# Reading a nanobody interface on a BsuPI domain

The surface this nanobody covers is a patch of β-strands and adjoining loops, where acidic side chains lie beside small hydrophobic ones and exposed backbone. It belongs to our target, the intracellular proteinase inhibitor BsuPI domain-containing protein.

Target sequence: MALVGTLDLLTNPDRVSFAFTVENDGDEPVTLSFRDARTADFVVLDGEDERWRWSDEKVFAQMLRSTELVPGDAVTYDGEWSEPEPGTYTAVAILEAEELDCEARAAFSV

Starting nanobody: QVQLQESGGGLVQPGGSLRLSCAASGYPISLYNMNWVRQAPGEGREWVSGINYPKGKTYYADSVKGRFTIARDNVKNTLYLLMDSLKSDDTAVYYCARRDAARGGGPGTVYWGQGTQVTVSS

Predicted structure:
């Protein structure tokens, strides 16, 4: 209801770049709170099978973070899939905030 | 360079009206999230209203909903706040702000004007 996600992709043979934009479309400021440095995640699906996940090769520092998002404002999170295997996939971007959910999906081919 | 210049503040009786203006130079305001924020004496800043990019949707704090209207004039490159039915609680310095999008884990940049004083007093 309050958060709206949009996922934009830029594809080329050696990488897929993800831009996940989270907008507050509600009527009051919200606070996005995070348990660690993982603020968003990106998943590539081949049909229903998870082919790749951005967070799989990462280590996240355990620290609290927060960001305030006033109505009509947005934040963009970036990710990248290097040397992708050619194919047709669905990308899923997921906000990792506590107490607030947001995700977006986009189909793509490489 | 980003410049924001507010005007239109003043002394007004309760129930009165004012129109605040914020002239911007160096960029088209229609391409950015534009806000009004106010600060009463001894208090923190309070978000009042916004108009977003690219949709141009308007947003209002509950305390001003139905009484204030945000608008922009893209020809004059000017943001307005039309304030009706003013109350003593609306007394504050009003700031125009351009909010740039936040990216990654870092905060977005906010560019502020100098502010214009609104005083509602009987």
């Amino acid at each position: 209801m309050a958060l709206v996600g949009t996922l934009d992709l830029l594809t080329n043979p050696d990488r897929v770049s993800f831009a996940f934009t989270v907008e507050n479309d509600g009527d009051e400021p919200v606070t996005l709170s995070f348990r660690d440095a993982r603020t968003a995640d990106f998943v590539v699906l081949d049909g229903e099978d998870e082919r790749w996940r951005w967070s799989d090769e990462k280590v996240f520092a355990q620290m609290l973070r927060s960001t305030e998002l006033v109505p009509g404002d947005a934040v963009t999170y970036d990710g990248e899939w290097s040397e992708p295997e050619p194919g047709t996939y669905t990308a899923v971007a997921i906000l990792e905030a506590e107490e607030l959910d947001c995700e977006a999906r986009a189909a793509f081919s490489v | 360079q980003v410049q924001l210049q507010e005007s239109g503040g003043g002394l007004v009786q309760p129930g009165g009206s004012l129109r605040l203006s914020c002239a911007a130079s160096g960029y088209p305001i229609s391409l950015y999230n534009m806000n009004w924020v106010r600060q009463a004496p001894g208090e923190g800043r309070e978000w009042v209203s916004g108009i977003n990019y690219p949709k141009g949707k308007t947003y209002y704090a509950d305390s001003v909903k139905g009484r204030f209207t945000i608008a922009r004039d893209n020809v004059k490159n000017t943001l307005y706040l039309l304030m009706d039915s003013l109350k003593s609680d609306d007394t504050a310095v009003y700031y125009c702000a351009r909010r740039d999008a936040a990216r990654g884990g870092g905060p977005g940049t906010v560019y502020w004007g100098q502010g214009t004083q609104v005083t509602v007093s009987s």

Residues are numbered sequentially along each chain, without an antibody scheme. The binder's CDR2 and nearby framework face the target's Glu23, Asp25 and Asp27 and its turn at Val70 and Pro71. CDR1 reaches target Gly72 and Asp73, while CDR3 follows that strand toward Asp78.

All interfaces here are computer models, and all binding effects are predicted from them rather than measured. Each trial mutates the template, meaning the best binder so far, and is compared with it.

## Trial 1: R99K

Binder Arg99, in CDR3, rests against target Val70 and forms a salt bridge with Asp73. In our computational screen, R99K is predicted to weaken binding. The variant cannot be placed reliably on the target. Lysine keeps the charge, so arginine's reach or flat guanidinium group probably matters. The starting design remains the template.

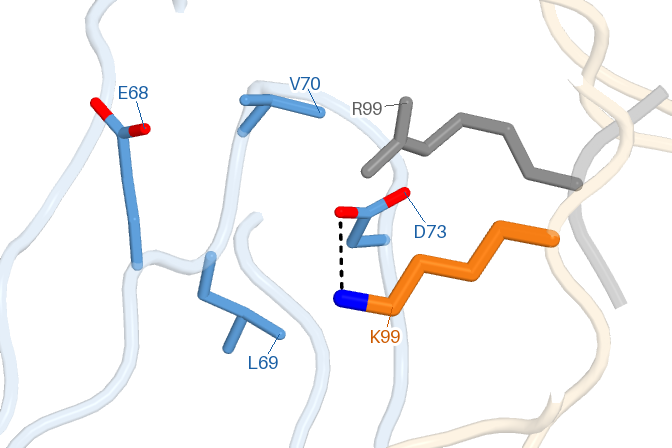
R99K near target Val70 and Asp73, with the old side chain gray, the new one orange and target residues blue. Only one of the repeated predictions is pictured each time, with dashes for its possible hydrogen bonds; some don't hold up in repeat predictions, and the text doesn't count them.

## Trial 2: G104L

Binder Gly104, also in CDR3, shares a backbone hydrogen bond with target Thr76. With G104L in place, the target is predicted to be engaged less well than by the template. No dependable geometry emerges. Leucine may hinder a backbone arrangement that glycine adopts easily.

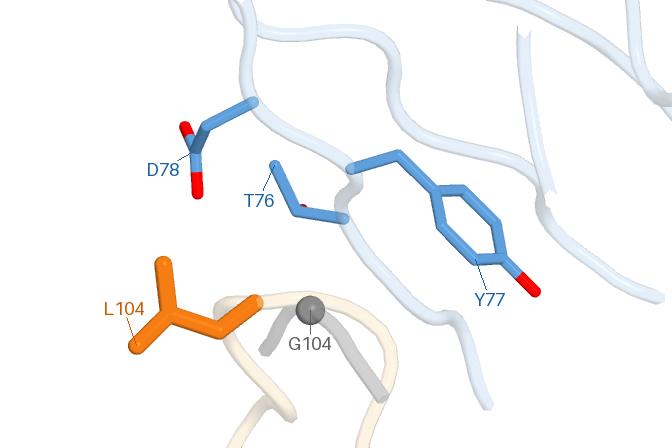
G104L beside target Thr76, Tyr77 and Asp78.

## Trial 3: G104V

G104V puts a shorter, β-branched side chain at the same backbone contact with target Thr76. Given this mutation, the binder is predicted to bind worse. Its placement is again uncertain, but valine's restricted backbone angles may suit this loop poorly.

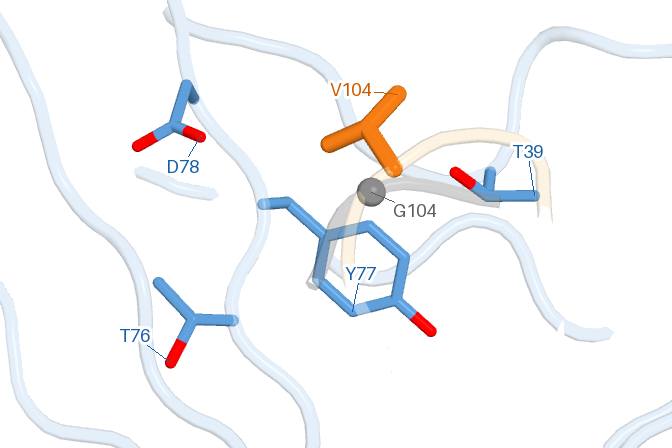
G104V with target Thr39, Thr76, Tyr77 and Asp78.

## Trial 4: A102L and R103S

In CDR3, binder Ala102 touches target Val75 and pairs with the backbone of Thr76. Binder Arg103 lies against target Thr76 and forms a salt bridge with Asp78. Predicted binding with A102L and R103S holds, and the template stays.

Binder Leu102 keeps alanine's contacts and adds a backbone hydrogen bond to target Ala74, while binder Gly105 gains one to target Arg65. The serine loses the salt bridge and hardly reaches the surface. Gains and losses may cancel, though neither mutation is tested alone.

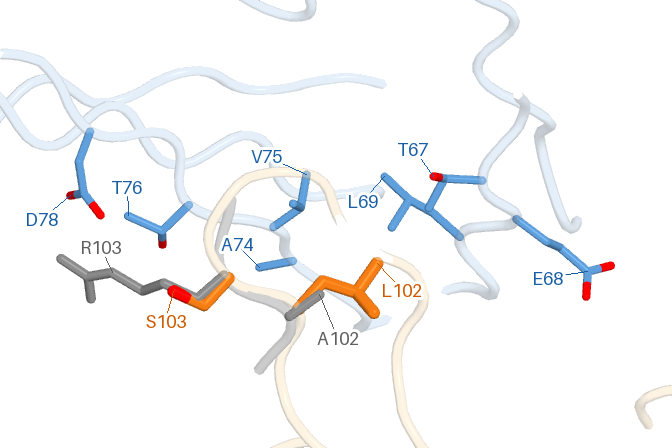
A102L and R103S along target Ala74, Val75, Thr76 and Asp78.

## Trial 5: N33Q and Y59V

Binder Asn33, in CDR1, hydrogen-bonds to target Asp73 and the Gly72 backbone. Binder Tyr59, in CDR2, hydrogen-bonds to target Asp25 and lies across it, Pro71 and Gly72. The N33Q, Y59V variant is expected to bind far less avidly than the template. Its contacts cannot be assigned with confidence. The longer amide, the missing ring or both could be responsible.

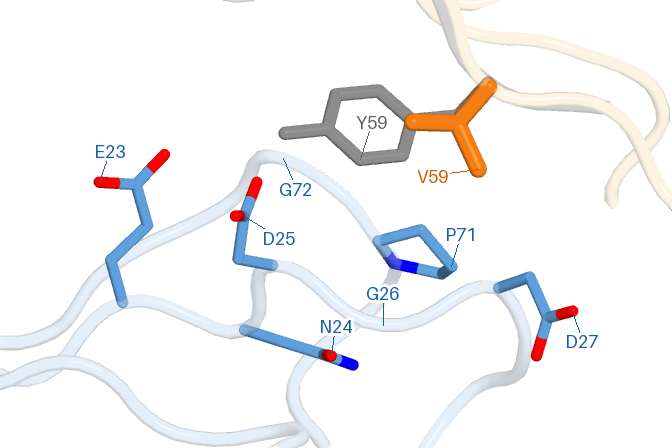
Y59V laid onto the earlier design's pose, near target Asp25, Pro71 and Gly72.

## Trial 6: Y59L and G104M

These mutations replace the CDR2 tyrosine covering target Asp25, Pro71 and Gly72, and the CDR3 glycine paired with target Thr76. Scoring Y59L with G104M suggests much poorer predicted binding. The modelled complex is too uncertain to interpret. Two separate anchors may be disturbed, but we cannot apportion the loss.

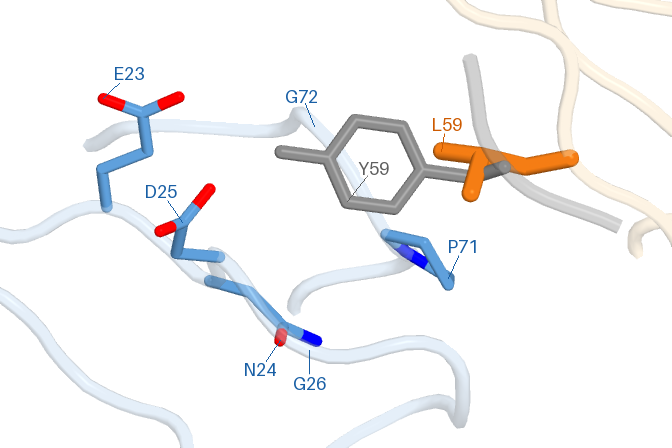
Y59L facing target Asp25, Pro71 and Gly72.

## Trial 7: Y59Q

Y59Q changes only the tyrosine that meets target Asp25, Pro71 and Gly72. Our screen predicts that it weakens binding. No trustworthy arrangement is found. Glutamine can still donate a hydrogen bond, so tyrosine's advantage plausibly lies in a rigid ring that both covers the turn and positions its hydroxyl.

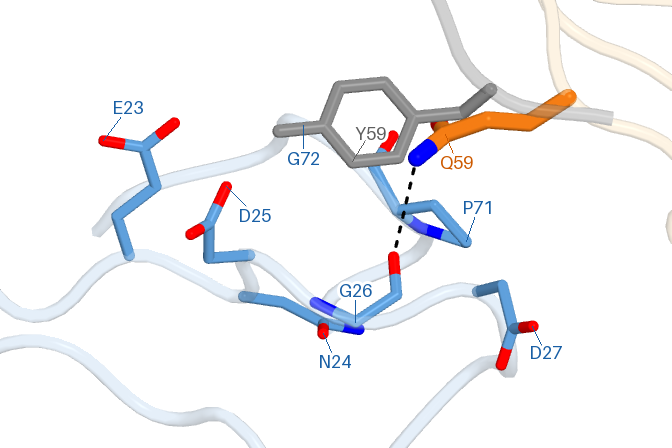
Y59Q near target Asp25, Pro71 and Gly72.

## Trial 8: A102W and G105D

Binder Ala102 contacts target Val75 and the Thr76 backbone, while Gly105, further along CDR3, only grazes target Arg65. With A102W and G105D in place, the target is predicted to be engaged better. Both enter the template.

The tryptophan keeps the backbone bond and spreads over target Thr67, Leu69 and Val75. The aspartate settles against target Arg65 in a salt bridge, and binder Arg99 gains packing with target Asp73. Broader hydrophobic contact and charge pairing could each contribute.

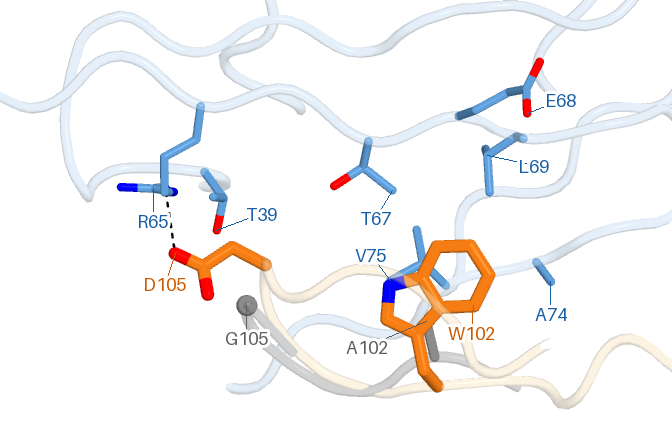
A102W and G105D with target Arg65, Thr67, Leu69 and Val75.

## Trial 9: A101N

Binder Ala101, in CDR3, makes only marginal contact with target Ala74. If the binder is given A101N, it is expected to bind far better, and the mutation is carried forward.

The asparagine fits against target Ala74 and hydrogen-bonds to its backbone. Binder Trp102 gains a backbone bond to the same residue. The short amide appears to fasten CDR3 along the strand's exposed edge.

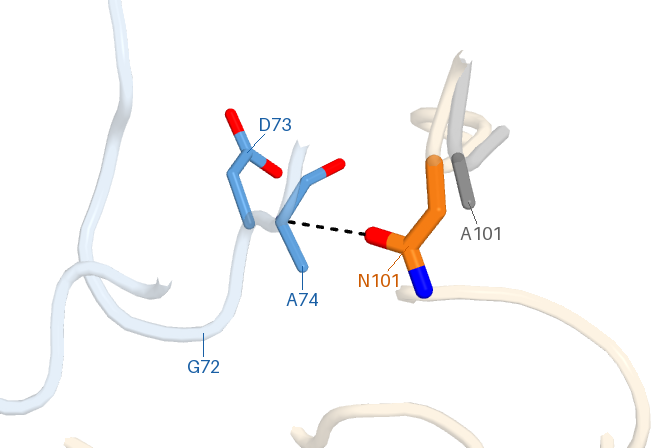
A101N beside target Gly72, Asp73 and Ala74.

## Trial 10: R99E

Binder Arg99 now hydrogen-bonds to the target's Glu68 backbone, besides touching Val70 and forming its salt bridge with Asp73. Predicted binding with R99E worsens sharply. The model offers no reliable placement, but reversing the charge would remove the bridge and probably repel the target's aspartate.

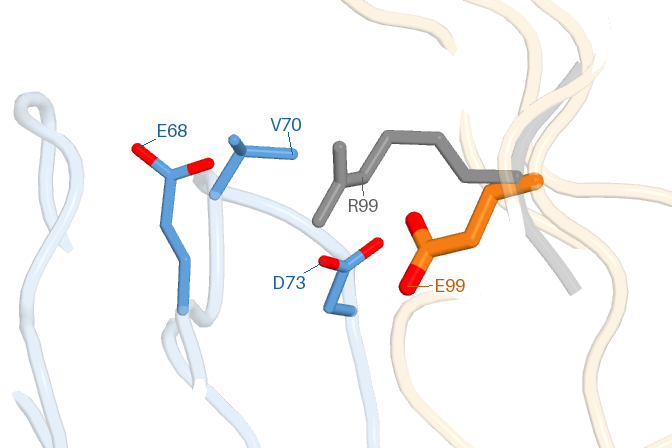
R99E laid onto the earlier design's pose, near target Glu68, Val70 and Asp73.

## Trial 11: G104S

G104S adds a small polar side chain where the binder's backbone pairs with target Thr76. The variant is predicted to bind less avidly than the template. The backbone bond survives, but binder Asp105 loses its packing and salt bridge with target Arg65. Since leucine and valine also fare worse, glycine probably permits a loop shape that side chains disturb.

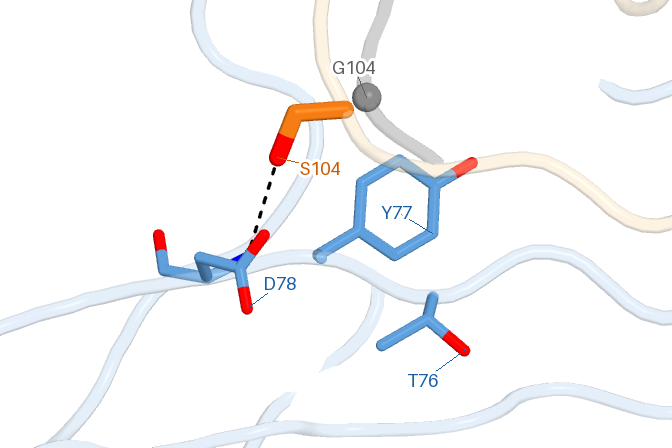
G104S alongside target Thr76, Tyr77 and Asp78.

## Trial 12: N52S

Binder Asn52, in CDR2, hydrogen-bonds to target Glu23 and sits against Gly72. Scoring N52S suggests essentially unchanged binding in the modelled complex, so the template keeps asparagine. Serine retains the contact with target Gly72 without the hydrogen bond, and binder Arg99 loses its bond to target Glu68. Neither bond seems essential here.

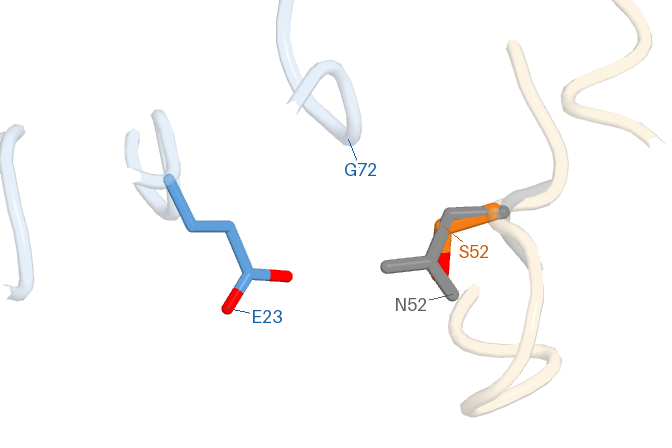
N52S with target Glu23 and Gly72.

## Trial 13: G108P

Binder Gly108, in CDR3, just brushes target Thr67. In our screen, G108P is predicted to strengthen binding, and it joins the template.

Proline scarcely reaches target Thr67 and Glu68. Around target Asp73, the binder's Trp102 gains packing, its Arg99 loses packing and its Asn33 loses a hydrogen bond. These contacts do not clearly explain the gain. Proline may instead stiffen CDR3 in a useful shape.

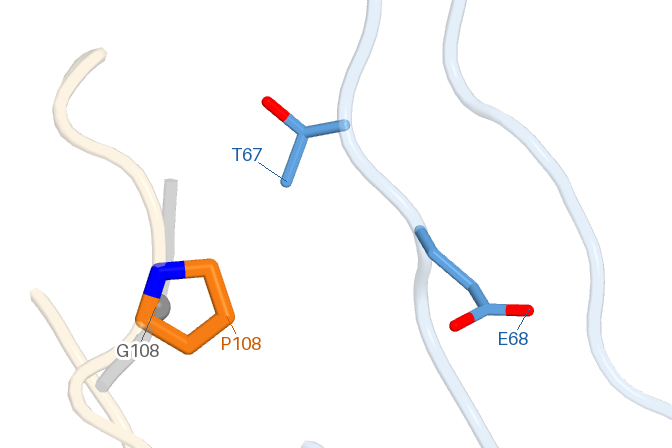
G108P near target Thr67 and Glu68.

## Trial 14: R103N

Binder Arg103 lies along target Thr76 and pairs its charge with Asp78. With R103N in place, the target is expected to be engaged far less well. Asparagine hydrogen-bonds to target Asp78 but loses both packing and salt bridge, which probably explains the drop. Serine's similar losses in trial 4 may have been offset by that variant's new backbone bonds.

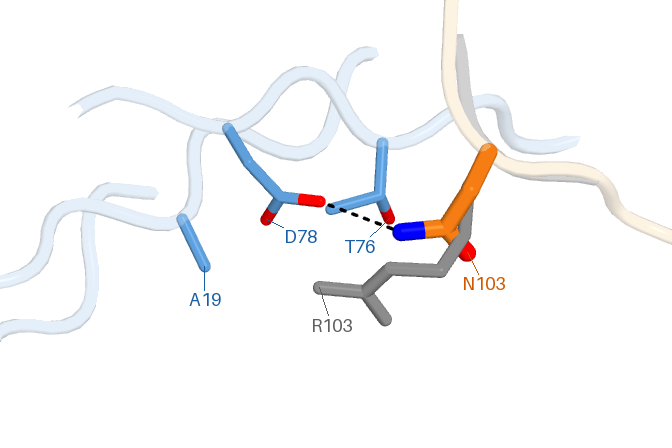
R103N with target Ala19, Thr76 and Asp78.

## Trial 15: R103Y

R103Y puts an aromatic ring where arginine meets target Thr76 and Asp78. With this mutation, the binder is expected to bind worse. Tyrosine preserves the contact with target Thr76 but forms no salt bridge. The penalty is smaller than asparagine's, suggesting that packing and charge both count.

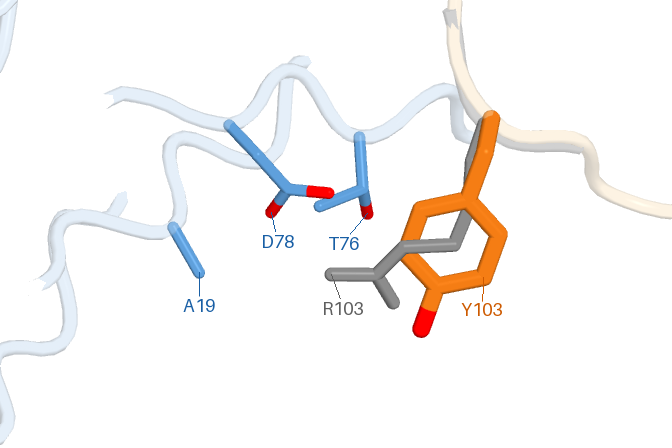
R103Y facing target Ala19, Thr76 and Asp78.

## Trial 16: P108H

Binder Pro108 has only glancing contact with target Thr67 and Glu68. Predicted binding with P108H worsens. Histidine merely skims target Thr67 and Asp73, so direct contacts explain little. The result fits the idea that proline helps by restraining the loop.

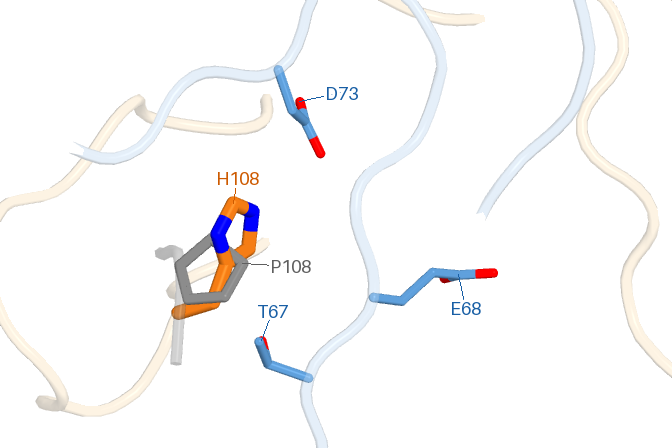
P108H near target Thr67, Glu68 and Asp73.

## Trial 17: N101V

Binder Asn101 nestles against target Ala74 and hydrogen-bonds to its backbone. The N101V variant is predicted to bind far less avidly than the template. Valine hardly contacts target Ala74, and binder Trp102 loses its backbone bond there too. Similar bulk apparently cannot replace the amide's hydrogen bonding.

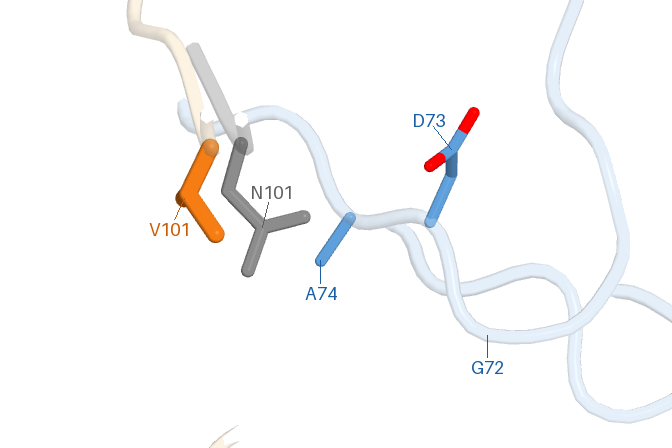
N101V beside target Gly72, Asp73 and Ala74.

## Trial 18: N52T

N52T replaces the CDR2 asparagine that contacts target Glu23 and Gly72. Scoring it suggests much poorer binding in the modelled complex.

Threonine makes no hydrogen bond to target Glu23 and little contact with Gly72, and binder Lys55 loses its salt bridge to that glutamate. New contacts with target Gly26 and Ala74 do not compensate, nor does separating binder Asp62 from like-charged target Asp27. Because serine is tolerated, threonine's extra methyl group may be shifting CDR2.

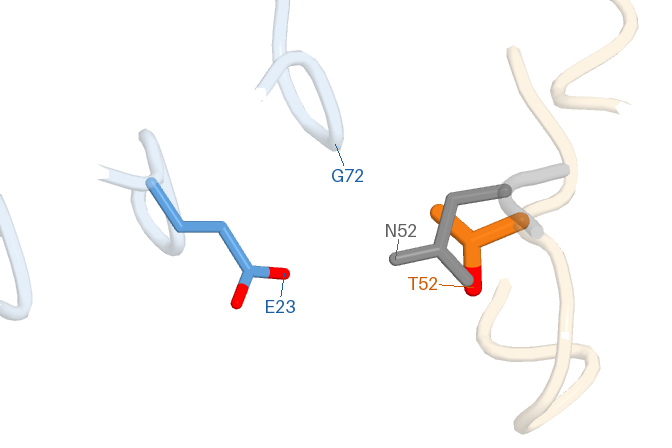
N52T with target Glu23 and Gly72.

## Trial 19: N101A

N101A returns the asparagine bonded to target Ala74 to the starting alanine. Our screen predicts that it greatly weakens binding. Alanine loses the hydrogen bond and nearly all contact there. Binder Asn52 also releases target Glu23 and Gly72, and binder Lys55 loses its salt bridge. The amide at 101 may therefore help seat the nanobody as a whole.

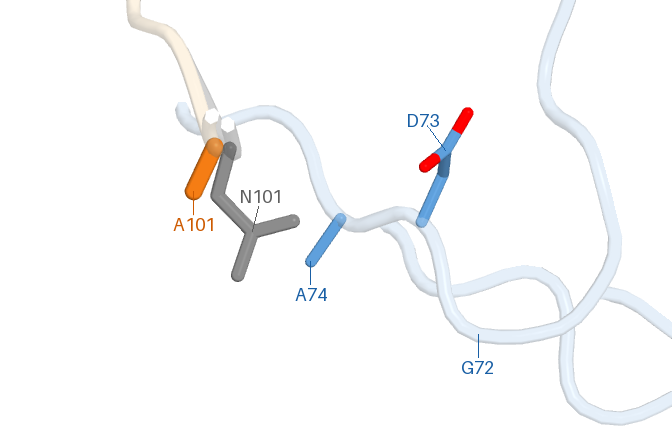
N101A next to target Gly72, Asp73 and Ala74.

## The highest-ranked design

The template from trial 13 ranks best overall. It carries A101N, A102W, G105D and G108P, has a confidently modelled interface, and is predicted to bind far better than the start.

Final sequence: QVQLQESGGGLVQPGGSLRLSCAASGYPISLYNMNWVRQAPGEGREWVSGINYPKGKTYYADSVKGRFTIARDNVKNTLYLLMDSLKSDDTAVYYCARRDNWRGDGPPTVYWGQGTQVTVSS

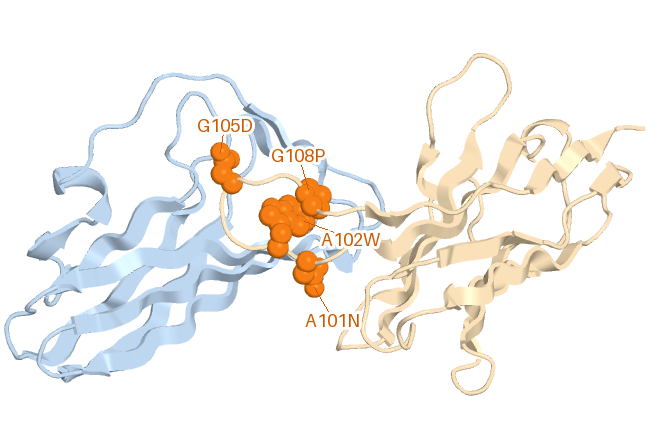
The whole final complex, with the target pale blue, the binder pale orange and side chains that differ from the start as orange spheres.

## What this target wants from a binder

The predictions favor a CDR3 that pairs with the target's backbone at Ala74 and Thr76. Binder position 101 does best with a hydrogen-bonding asparagine, 104 with glycine and 108 with proline, the last two probably for loop shape. Binder Trp102, over target Leu69 and Val75, and binder Asp105, against target Arg65, are favored as a pair. Arginines at binder positions 99 and 103 supply both packing and charge for target Asp73 and Asp78, respectively.

In CDR2, the predictions favor tyrosine at 59 and accept asparagine or serine at 52. The modelled interface also uses binder Trp47 against target Pro29, Val70 and Pro71, and binder Lys55, Lys57 and Lys65 against target Glu23, Asp25 and Asp27, although no trial tests these positions.

The predictions argue against replacing either CDR3 arginine on its own, especially with glutamate at 99 or asparagine at 103. They also disfavor small nonpolar residues at 101, a side chain at 104, threonine at 52 and loss of the aromatic ring at 59.